A phenylalanine, set in a loop between a methionine and two glycines, is the landmark of this site on a TfoX N-terminal domain-containing protein from Mucilaginibacter. The binder is a nanobody, numbered sequentially along its chain.

Target: MVNEALLNRIREALMDVSPIYEKRMFGGICFMVDDKLCICVNKEEALFRINPDDFEEALEMDGVRPMQQQKRIAKGYVFVHEDALNDKREFDNWINKALEYNKVAKASKKKKA

Starting nanobody: QVQLVESGGGSVQAGGSLRLSCAASGNTDDVDAYGWFRQAPGKEREGVAALFTEVPVTYYADSVKGRFTVSLDNAKNTVYLQMNSLKPEDTALYYCAAALNVGWDKGLSESEYNYWGQGTQVTVSA

Co-folded model of the target and the binder:
């Protein structure tokens, strides 16, 4: 169900990030940073929450698709296929995009302690 | 443990509207998705509409797209199904359901839902 290799790779990339916890969501594991959804991992892809202003540019990159069902698009949420994350520079760029947006993102649920 | 109580069902003439409510209680912070399902006499239960709690994603069955709208009031932990332009084919027992961890593309798959309400009847007459 969950891509363990990719999950562990992302855990390592986020090991100095705090506060952070993992939560089961979307049939996989999501990293909640500062109580906000940041990065998720499923079987073949990672979901990155990025700045909506960069969304259209991100979709032009190989292996990137929107979080879209029917004709509704969740701006700022992109799935990146694991093949597009093999290159360390590209992987690090995606991690950094998500962490930078997380600093200003709003929680979808206004939630508790 | 999540408890779900539906309300708002009833009888209406074709072309009419109804708004179903689903009050959720218990460990609602653990809910990944809420869904509306329906079962007409002699048919299998089918997914109607679903929404995810942490992202702005909603799903609709093709048969109801454009007519039904699912929404969530987080302050009241209440899920709504606004049903417009109702047809006799919409007659069914409507269920609210909650899922703890469902794939983002499986919002209408009933096997992914952990908690279910008792259902509320909607009857649409010609």
């Amino acid at each position: 169900m969950v891509n363990e290799a990719l999950l562990n790779r992302i855990r390592e990339a986020l090991m100095d990030v705090s506060p952070i916890y993992e939560k089961r969501m979307f049939g996989g594991i999501c990293f909640m940073v500062d109580d906000k959804l940041c990065i998720c991992v499923n079987k073949e892809e990672a979901l990155f929450r990025i700045n909506p202003d960069d969304f259209e540019e991100a979709l032009e990159m190989d292996g990137v698709r929107p979080m879209q069902q029917q004709k509704r698009i969740a701006k700022g949420y992109v799935f990146v296929h694991e093949d597009a994350l093999n290159d360390k520079r590209e992987f690090d760029n995606w991690i950094n995009k998500a962490l930078e947006y997380n600093k200003v993102a709003k929680a979808s649920k206004k939630k508790k302690a | 443990q999540v408890q779900l109580v539906e309300s708002g069902g009833g009888s209406v003439q074709a072309g009419g509207s109804l708004r179903l409510s689903c009050a959720a209680s218990g460990n609602t912070d653990d809910v990944d998705a809420y869904g509306w399902f329906r079962q007409a006499p002699g048919k299998e239960r089918e997914g109607v509409a679903a929404l995810f709690t942490e992202v702005p994603v909603t799903y609709y069955a093709d048969s109801v797209k454009g007519r039904f709208t699912v929404s969530l009031d987080n302050a009241k932990n209440t899920v709504y199904l606004q049903m417009n332009s109702l047809k006799p084919e919409d007659t069914a027992l409507y269920y609210c359901a909650a899922a703890l961890n469902v794939g983002w593309d499986k919002g209408l798959s009933e096997s992914e839902y952990n908690y279910w309400g008792q259902g509320t009847q909607v009857t649409v007459s010609a």

That landmark is target Phe26, and at the start the nanobody's Phe52, Val55 and Trp104 gather around it. Every swap below is in the nanobody. All structures and outcomes are computed, and none has been confirmed by experiment.

Is the variant Glu54Tyr + Gly103Glu predicted to bind more tightly than the starting design? Yes, more tightly, and it becomes the best design so far. In CDR2, Glu54 forms a salt bridge with target Lys23. Tyr54 gives that up but lies against Lys23, Met25, Met32, Ser108 and Lys109, while nanobody Asp30 takes over the bridge. Position 103 in CDR3 only grazes the target before and after. A ring plausibly suits methionines and lysine stems, though this step cannot separate the swaps.

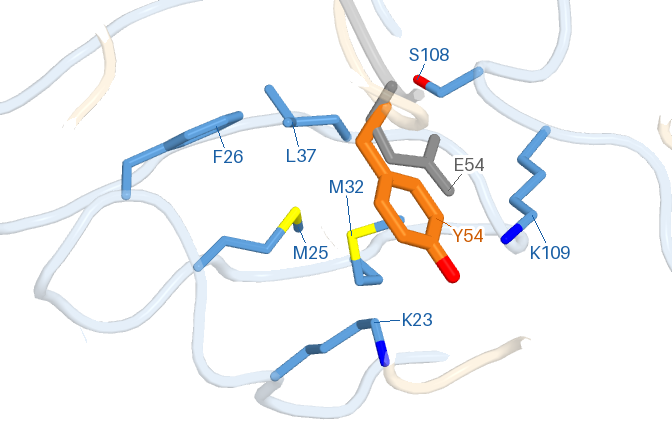
Glu54Tyr, with the old side chain gray, the new one orange, and target residues including Lys23, Met25 and Met32 blue. Throughout, dashed lines are the polar contacts of just the one model drawn; the description keeps to bonds found in a majority of the models.

Does Asp29Glu + Val55Asp + Glu103Leu make a weaker predicted binder? Yes, far weaker, and no reliable complex emerges. Val55 in CDR2 had nestled among target Phe26, Met67 and Tyr77, so burying a charge there is a likely cause. Changing CDR1 Asp29, whose backbone bonds to target Lys23, or the lightly engaged Glu103 may also contribute.

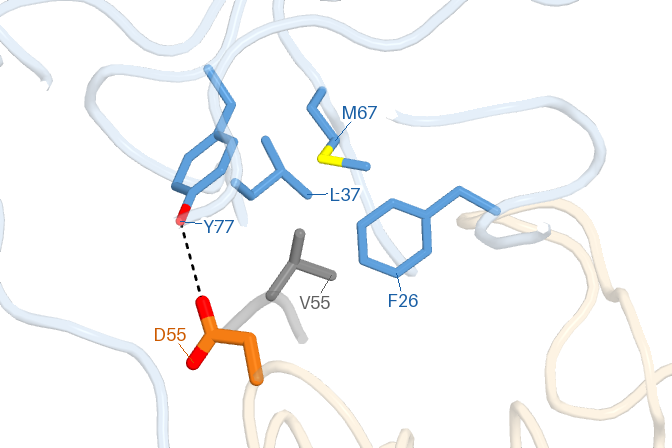
Val55Asp beside target Phe26, Leu37, Met67 and Tyr77.

Is it true that Tyr54Asp would leave binding unaffected? No, binding is expected to drop. Asp54 forms a salt bridge with target Lys23 and still meets Met25, but no longer covers Met32, Ser108 or Lys109. Nanobody Asp30 also loses its bridge. This lone swap suggests that broad packing is worth more at position 54 than a charge pair.

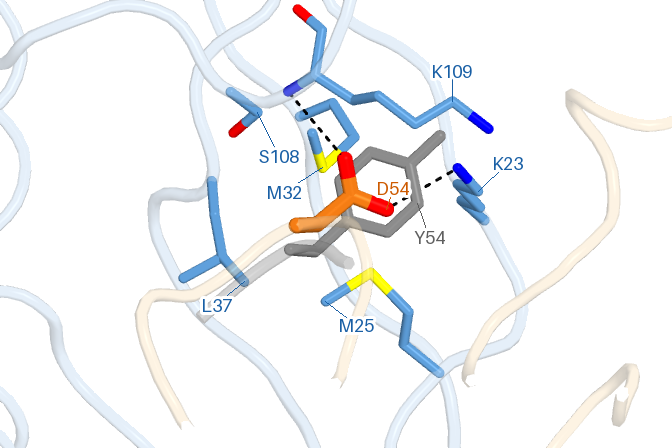
Tyr54Asp among target Lys23, Met25, Met32 and Lys109.

Would Phe52Tyr + Tyr59Leu + Glu103Arg rate as positive, negative or null for predicted affinity? Null, most likely, so the set is not kept. In CDR2, either ring at 52 rests on target Phe26, and Leu59 keeps target Gln69 while adding Gln70. Arg103 only brushes the surface. Largely preserved contacts fit the unchanged result.

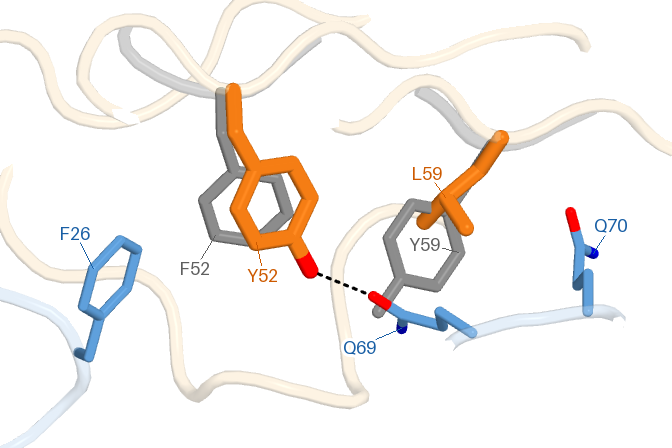
Phe52Tyr and Tyr59Leu with target Phe26, Gln69 and Gln70.

Does Pro56Glu + Asn101Asp improve modelled binding, or is it a liability? It's a liability. Asn101 in CDR3 hydrogen bonds to the backbone of target Phe26 and Gly27, and Asp101 loses those bonds, perhaps because a carboxylate cannot donate a hydrogen as an amide does. Glu56 also gives up the proline's packing against target Ala74 and Tyr77, so the blame may be shared.

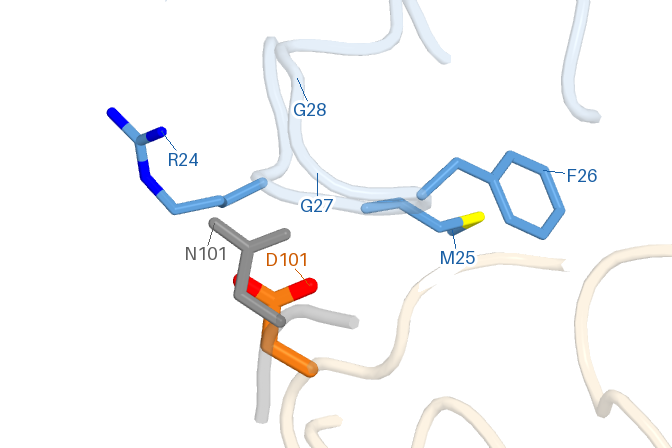
Asn101Asp beside the target stretch from Arg24 to Gly28.

Is Tyr54Leu + Pro56Tyr expected to bind more tightly than the best design so far? No, less tightly, and the complex is too uncertain for new contacts to be read. Leucine may cover less of the patch around target Met25, and tyrosine may be too bulky where proline met target Ala74 and Tyr77.

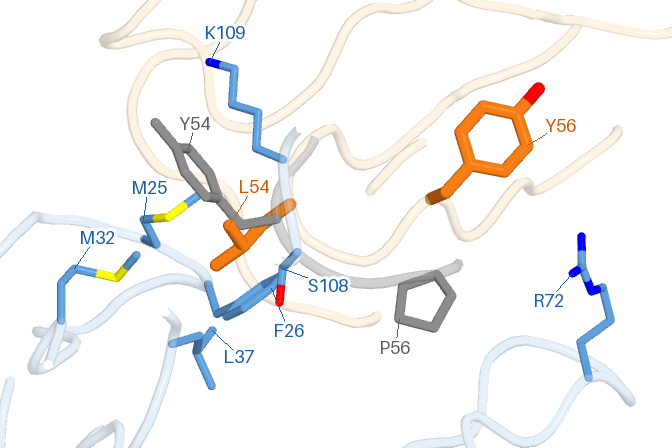
Tyr54Leu and Pro56Tyr with target Met25, Phe26, Met32 and Arg72.

Does Thr53Pro + Tyr59Leu + Glu103Arg make the nanobody a weaker binder? No, a stronger one by prediction, and all three swaps carry forward. Pro53 in CDR2 touches target Lys109 as threonine did, Leu59 adds target Gln70, and Arg103 remains peripheral. Nanobody Asp29 gains a salt bridge to target Lys109, and Tyr54 a backbone hydrogen bond to target Ser108. The same swaps at 59 and 103 were neutral alongside Phe52Tyr, so proline may help by shaping the loop, or Tyr52 may have masked a benefit.

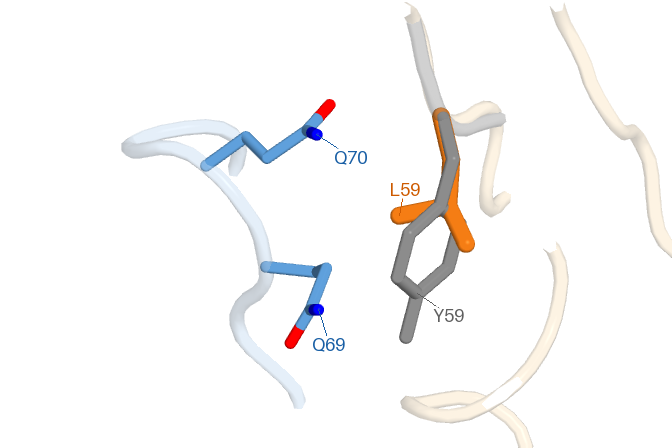
Tyr59Leu next to target Gln69 and Gln70.

Is it true that Tyr54Thr + Leu100Phe would leave binding unaffected? No, modelled binding drops. Of the patch that tyrosine covers, Thr54 keeps only target Met25, and nanobody Asp30 loses its bridge to target Lys23. In CDR3, Leu100 just grazes target Arg24, and Phe100 holds no contact. Lost packing at 54 is the likelier cause, though the step does not isolate it.

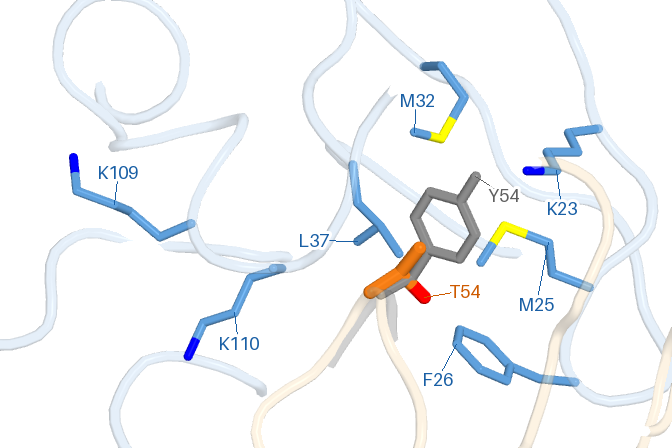
Tyr54Thr among target Lys23, Met25, Met32 and Lys109.

Is Val57Phe positive, negative or null for computed affinity? Positive, most likely, and the swap is kept. Valine at this CDR2 position reaches only target Met67, whereas phenylalanine spans Met67, Gln68, Gln69, Arg72 and Ala74. A few neighboring contacts slip, but the gain belongs to this one swap, probably because the ring covers surface that valine cannot reach.

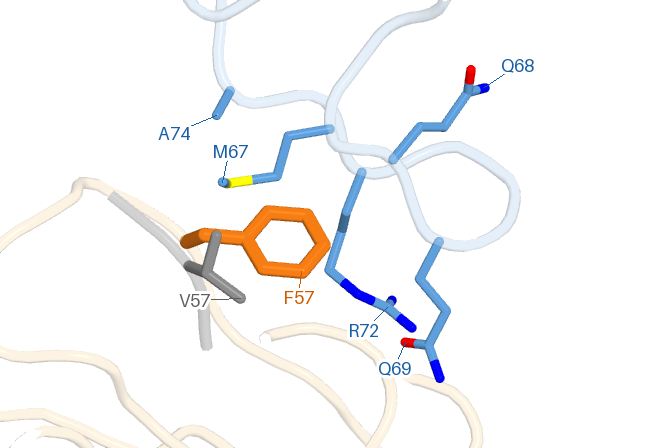
Val57Phe with target Met67, Gln68, Gln69, Arg72 and Ala74.

Does Asp32Thr + Arg103Asn improve predicted binding, or is it a liability? Neither; it's about neutral, and the best design so far stands. Thr32 in CDR1 stays against target Met25 but loses the aspartate's packing and hydrogen bond with Phe26. Asn103 removes a positive charge near target Arg65 and bonds to the backbone of Gly27. Loss and gain may cancel.

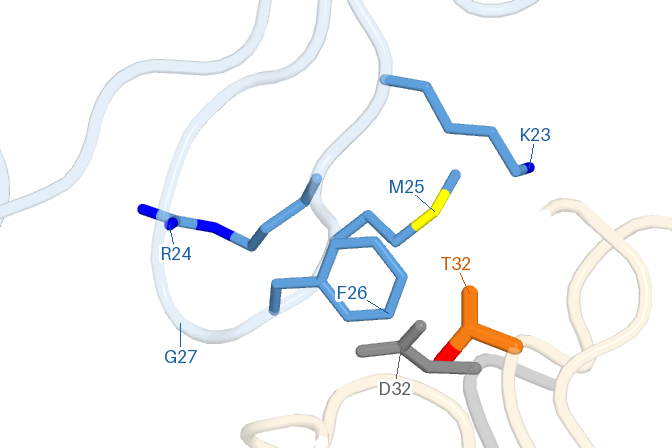
Asp32Thr beside the target stretch from Lys23 to Gly27.

Is Asp32Trp + Asn101Ala + Arg103Gly expected to bind more tightly than the best design so far? No, far less tightly, leaving no trustworthy complex. Asp32 and Asn101 both hydrogen bond to the backbone of the target's Phe26 loop, and these swaps remove both side chains at once. That is a plausible cause, although tryptophan's bulk and glycine's flexibility could add to it.

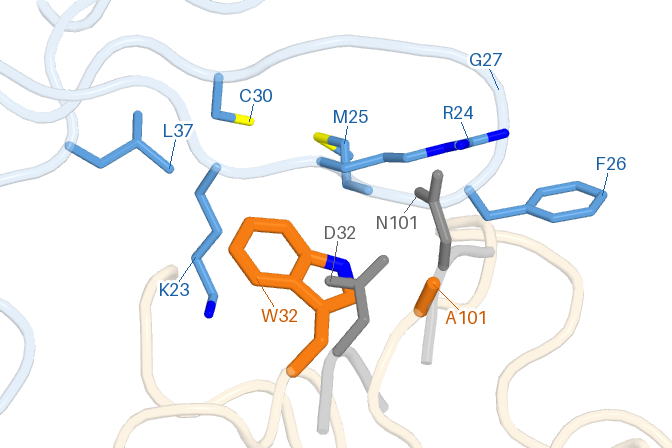
Asp32Trp and Asn101Ala near target Arg24, Met25, Phe26 and Gly27.

Does Pro56Met + Thr58Ser make the nanobody a weaker binder? No, a stronger one in the prediction, and both swaps stay. Thr58 in CDR2 hardly meets the target, while Ser58 makes a backbone hydrogen bond to target Arg72. Met56 loses the proline's contact with target Tyr77 and finds no lasting replacement. Nanobody Phe57 now reaches target Ile73, and Asn101 bonds to target Gly28. The loop may be settling differently, but neither swap can take sole credit.

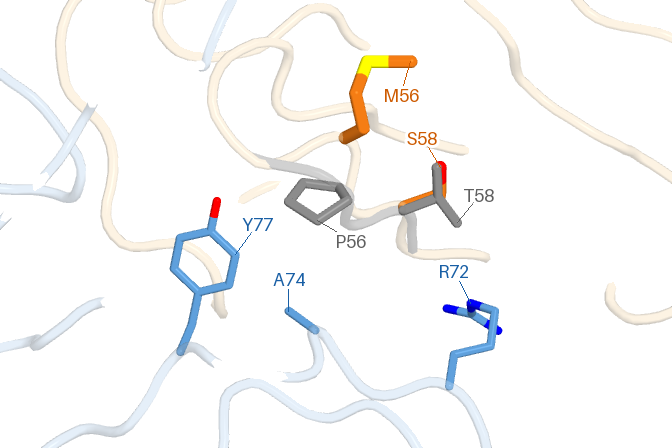
Pro56Met and Thr58Ser with target Arg72, Ala74 and Tyr77.

Is it true that Gly107Leu + Asn114Asp would leave binding unaffected? No, predicted binding drops sharply. Neither CDR3 position holds a contact with the target before or after, so direct contacts do not explain it. Elsewhere, nanobody Pro53, Tyr54 and Phe57 each lose a contact while others appear. Replacing glycine might alter the loop's shape.

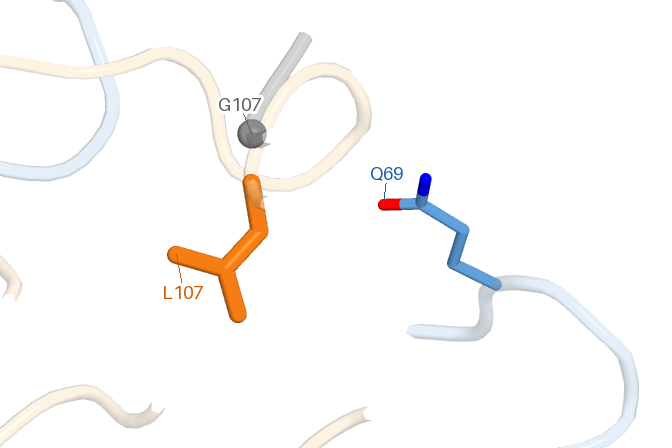
Gly107Leu with target Gln69.

Would Asp105Pro rate as positive, negative or null for modelled affinity? Strongly negative, most likely. Neither side chain engages the target steadily, but nearby Arg103 loses a salt bridge it now makes with target Glu44, along with its closeness to target Arg65. Proline restricts the backbone and may distort CDR3 right beside Trp104.

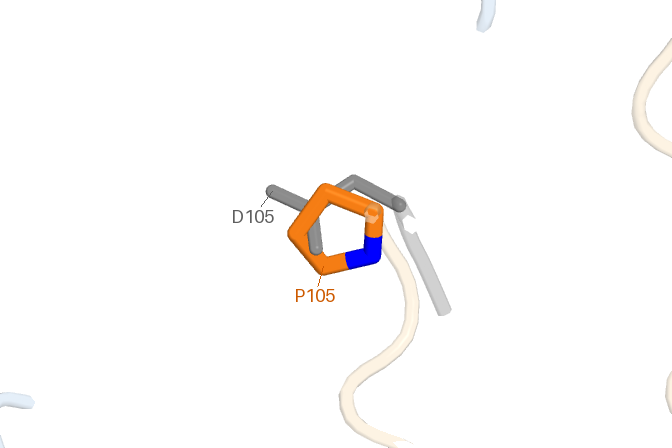
Asp105Pro, with no target residue near enough to be drawn.

Does Tyr54Ala + Arg103Tyr + Trp104Ser improve computed binding, or is it a liability? It's a liability. Ala54 packs only against target Met25, though it adds a backbone bond to Ser108. Ser104 keeps target Met67 but loses Gln68 and Phe79. Tyr103 trades the bridge to target Glu44 for contact with Gly27 and Asn42. Removing two large rings probably costs more than the new contacts repay.

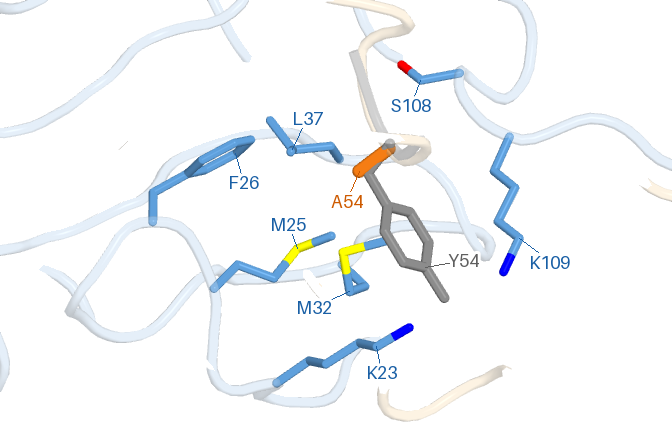
Tyr54Ala among target Lys23, Met25, Met32 and Ser108.

Is Tyr54His + Val102Ala predicted to bind more tightly than the best design so far? No, less tightly. His54 hydrogen bonds to target Lys23 and Ser108 but no longer packs against Met32 or Ser108. Ala102 in CDR3 gains a backbone bond to target Gly27, which valine only skims. The extra bonds apparently fail to offset lost packing, including that of nanobody Phe57 on target Met67, though either swap could be responsible.

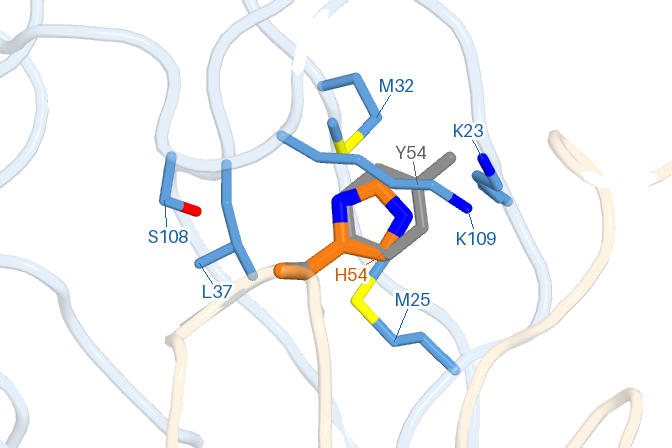
Tyr54His among target Lys23, Met25, Met32, Ser108 and Lys109.

The best design overall carries Thr53Pro + Glu54Tyr + Pro56Met + Val57Phe + Thr58Ser + Tyr59Leu + Gly103Arg. It is predicted to bind far better than the start, with a confidently modelled interface.

Final nanobody: QVQLVESGGGSVQAGGSLRLSCAASGNTDDVDAYGWFRQAPGKEREGVAALFPYVMFSLYADSVKGRFTVSLDNAKNTVYLQMNSLKPEDTALYYCAAALNVRWDKGLSESEYNYWGQGTQVTVSA

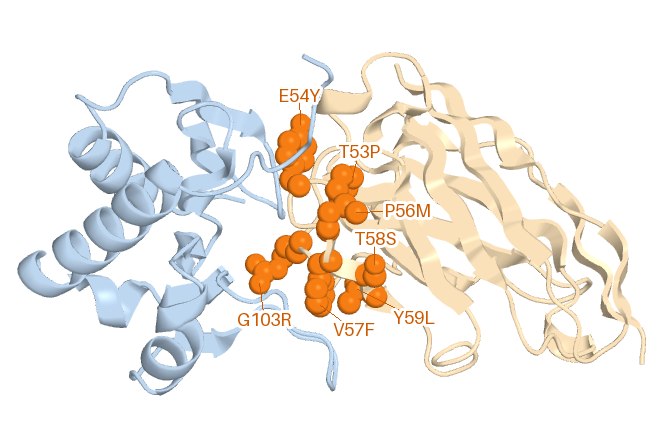
The whole final complex, with the target pale blue, the nanobody pale orange, and side chains that differ from the start as orange spheres.

Against this target, the predictions favor broad aromatic and nonpolar packing, much of it from CDR2. Nanobody Tyr54 covers target Met25, Met32 and the adjoining lysines, and every variant replacing it fares worse. Phe57 spreads over the target loop from Met67 to Ala74. Phe52 and the small, nonpolar Val55 meet target Phe26, while Trp104 lies against target Met67, Gln68 and Phe79.

Around that core, the favored design keeps Asp32 and Asn101 hydrogen bonded to the backbone of the target's Phe26 loop, and pairs Asp29 and Asp30 with target Lys109 and Lys23. Pro53, Met56, Ser58 and Leu59 are supported only in combination, and position 103 appears to accept several polar side chains. The predictions argue against a smaller residue at 54 or a proline at 105 and, less directly, against charge at 55, loss of the amide at 101 or the ring at 104, and changing Gly107 and Asn114 together. Even CDR3 positions with no steady hold on the target need care.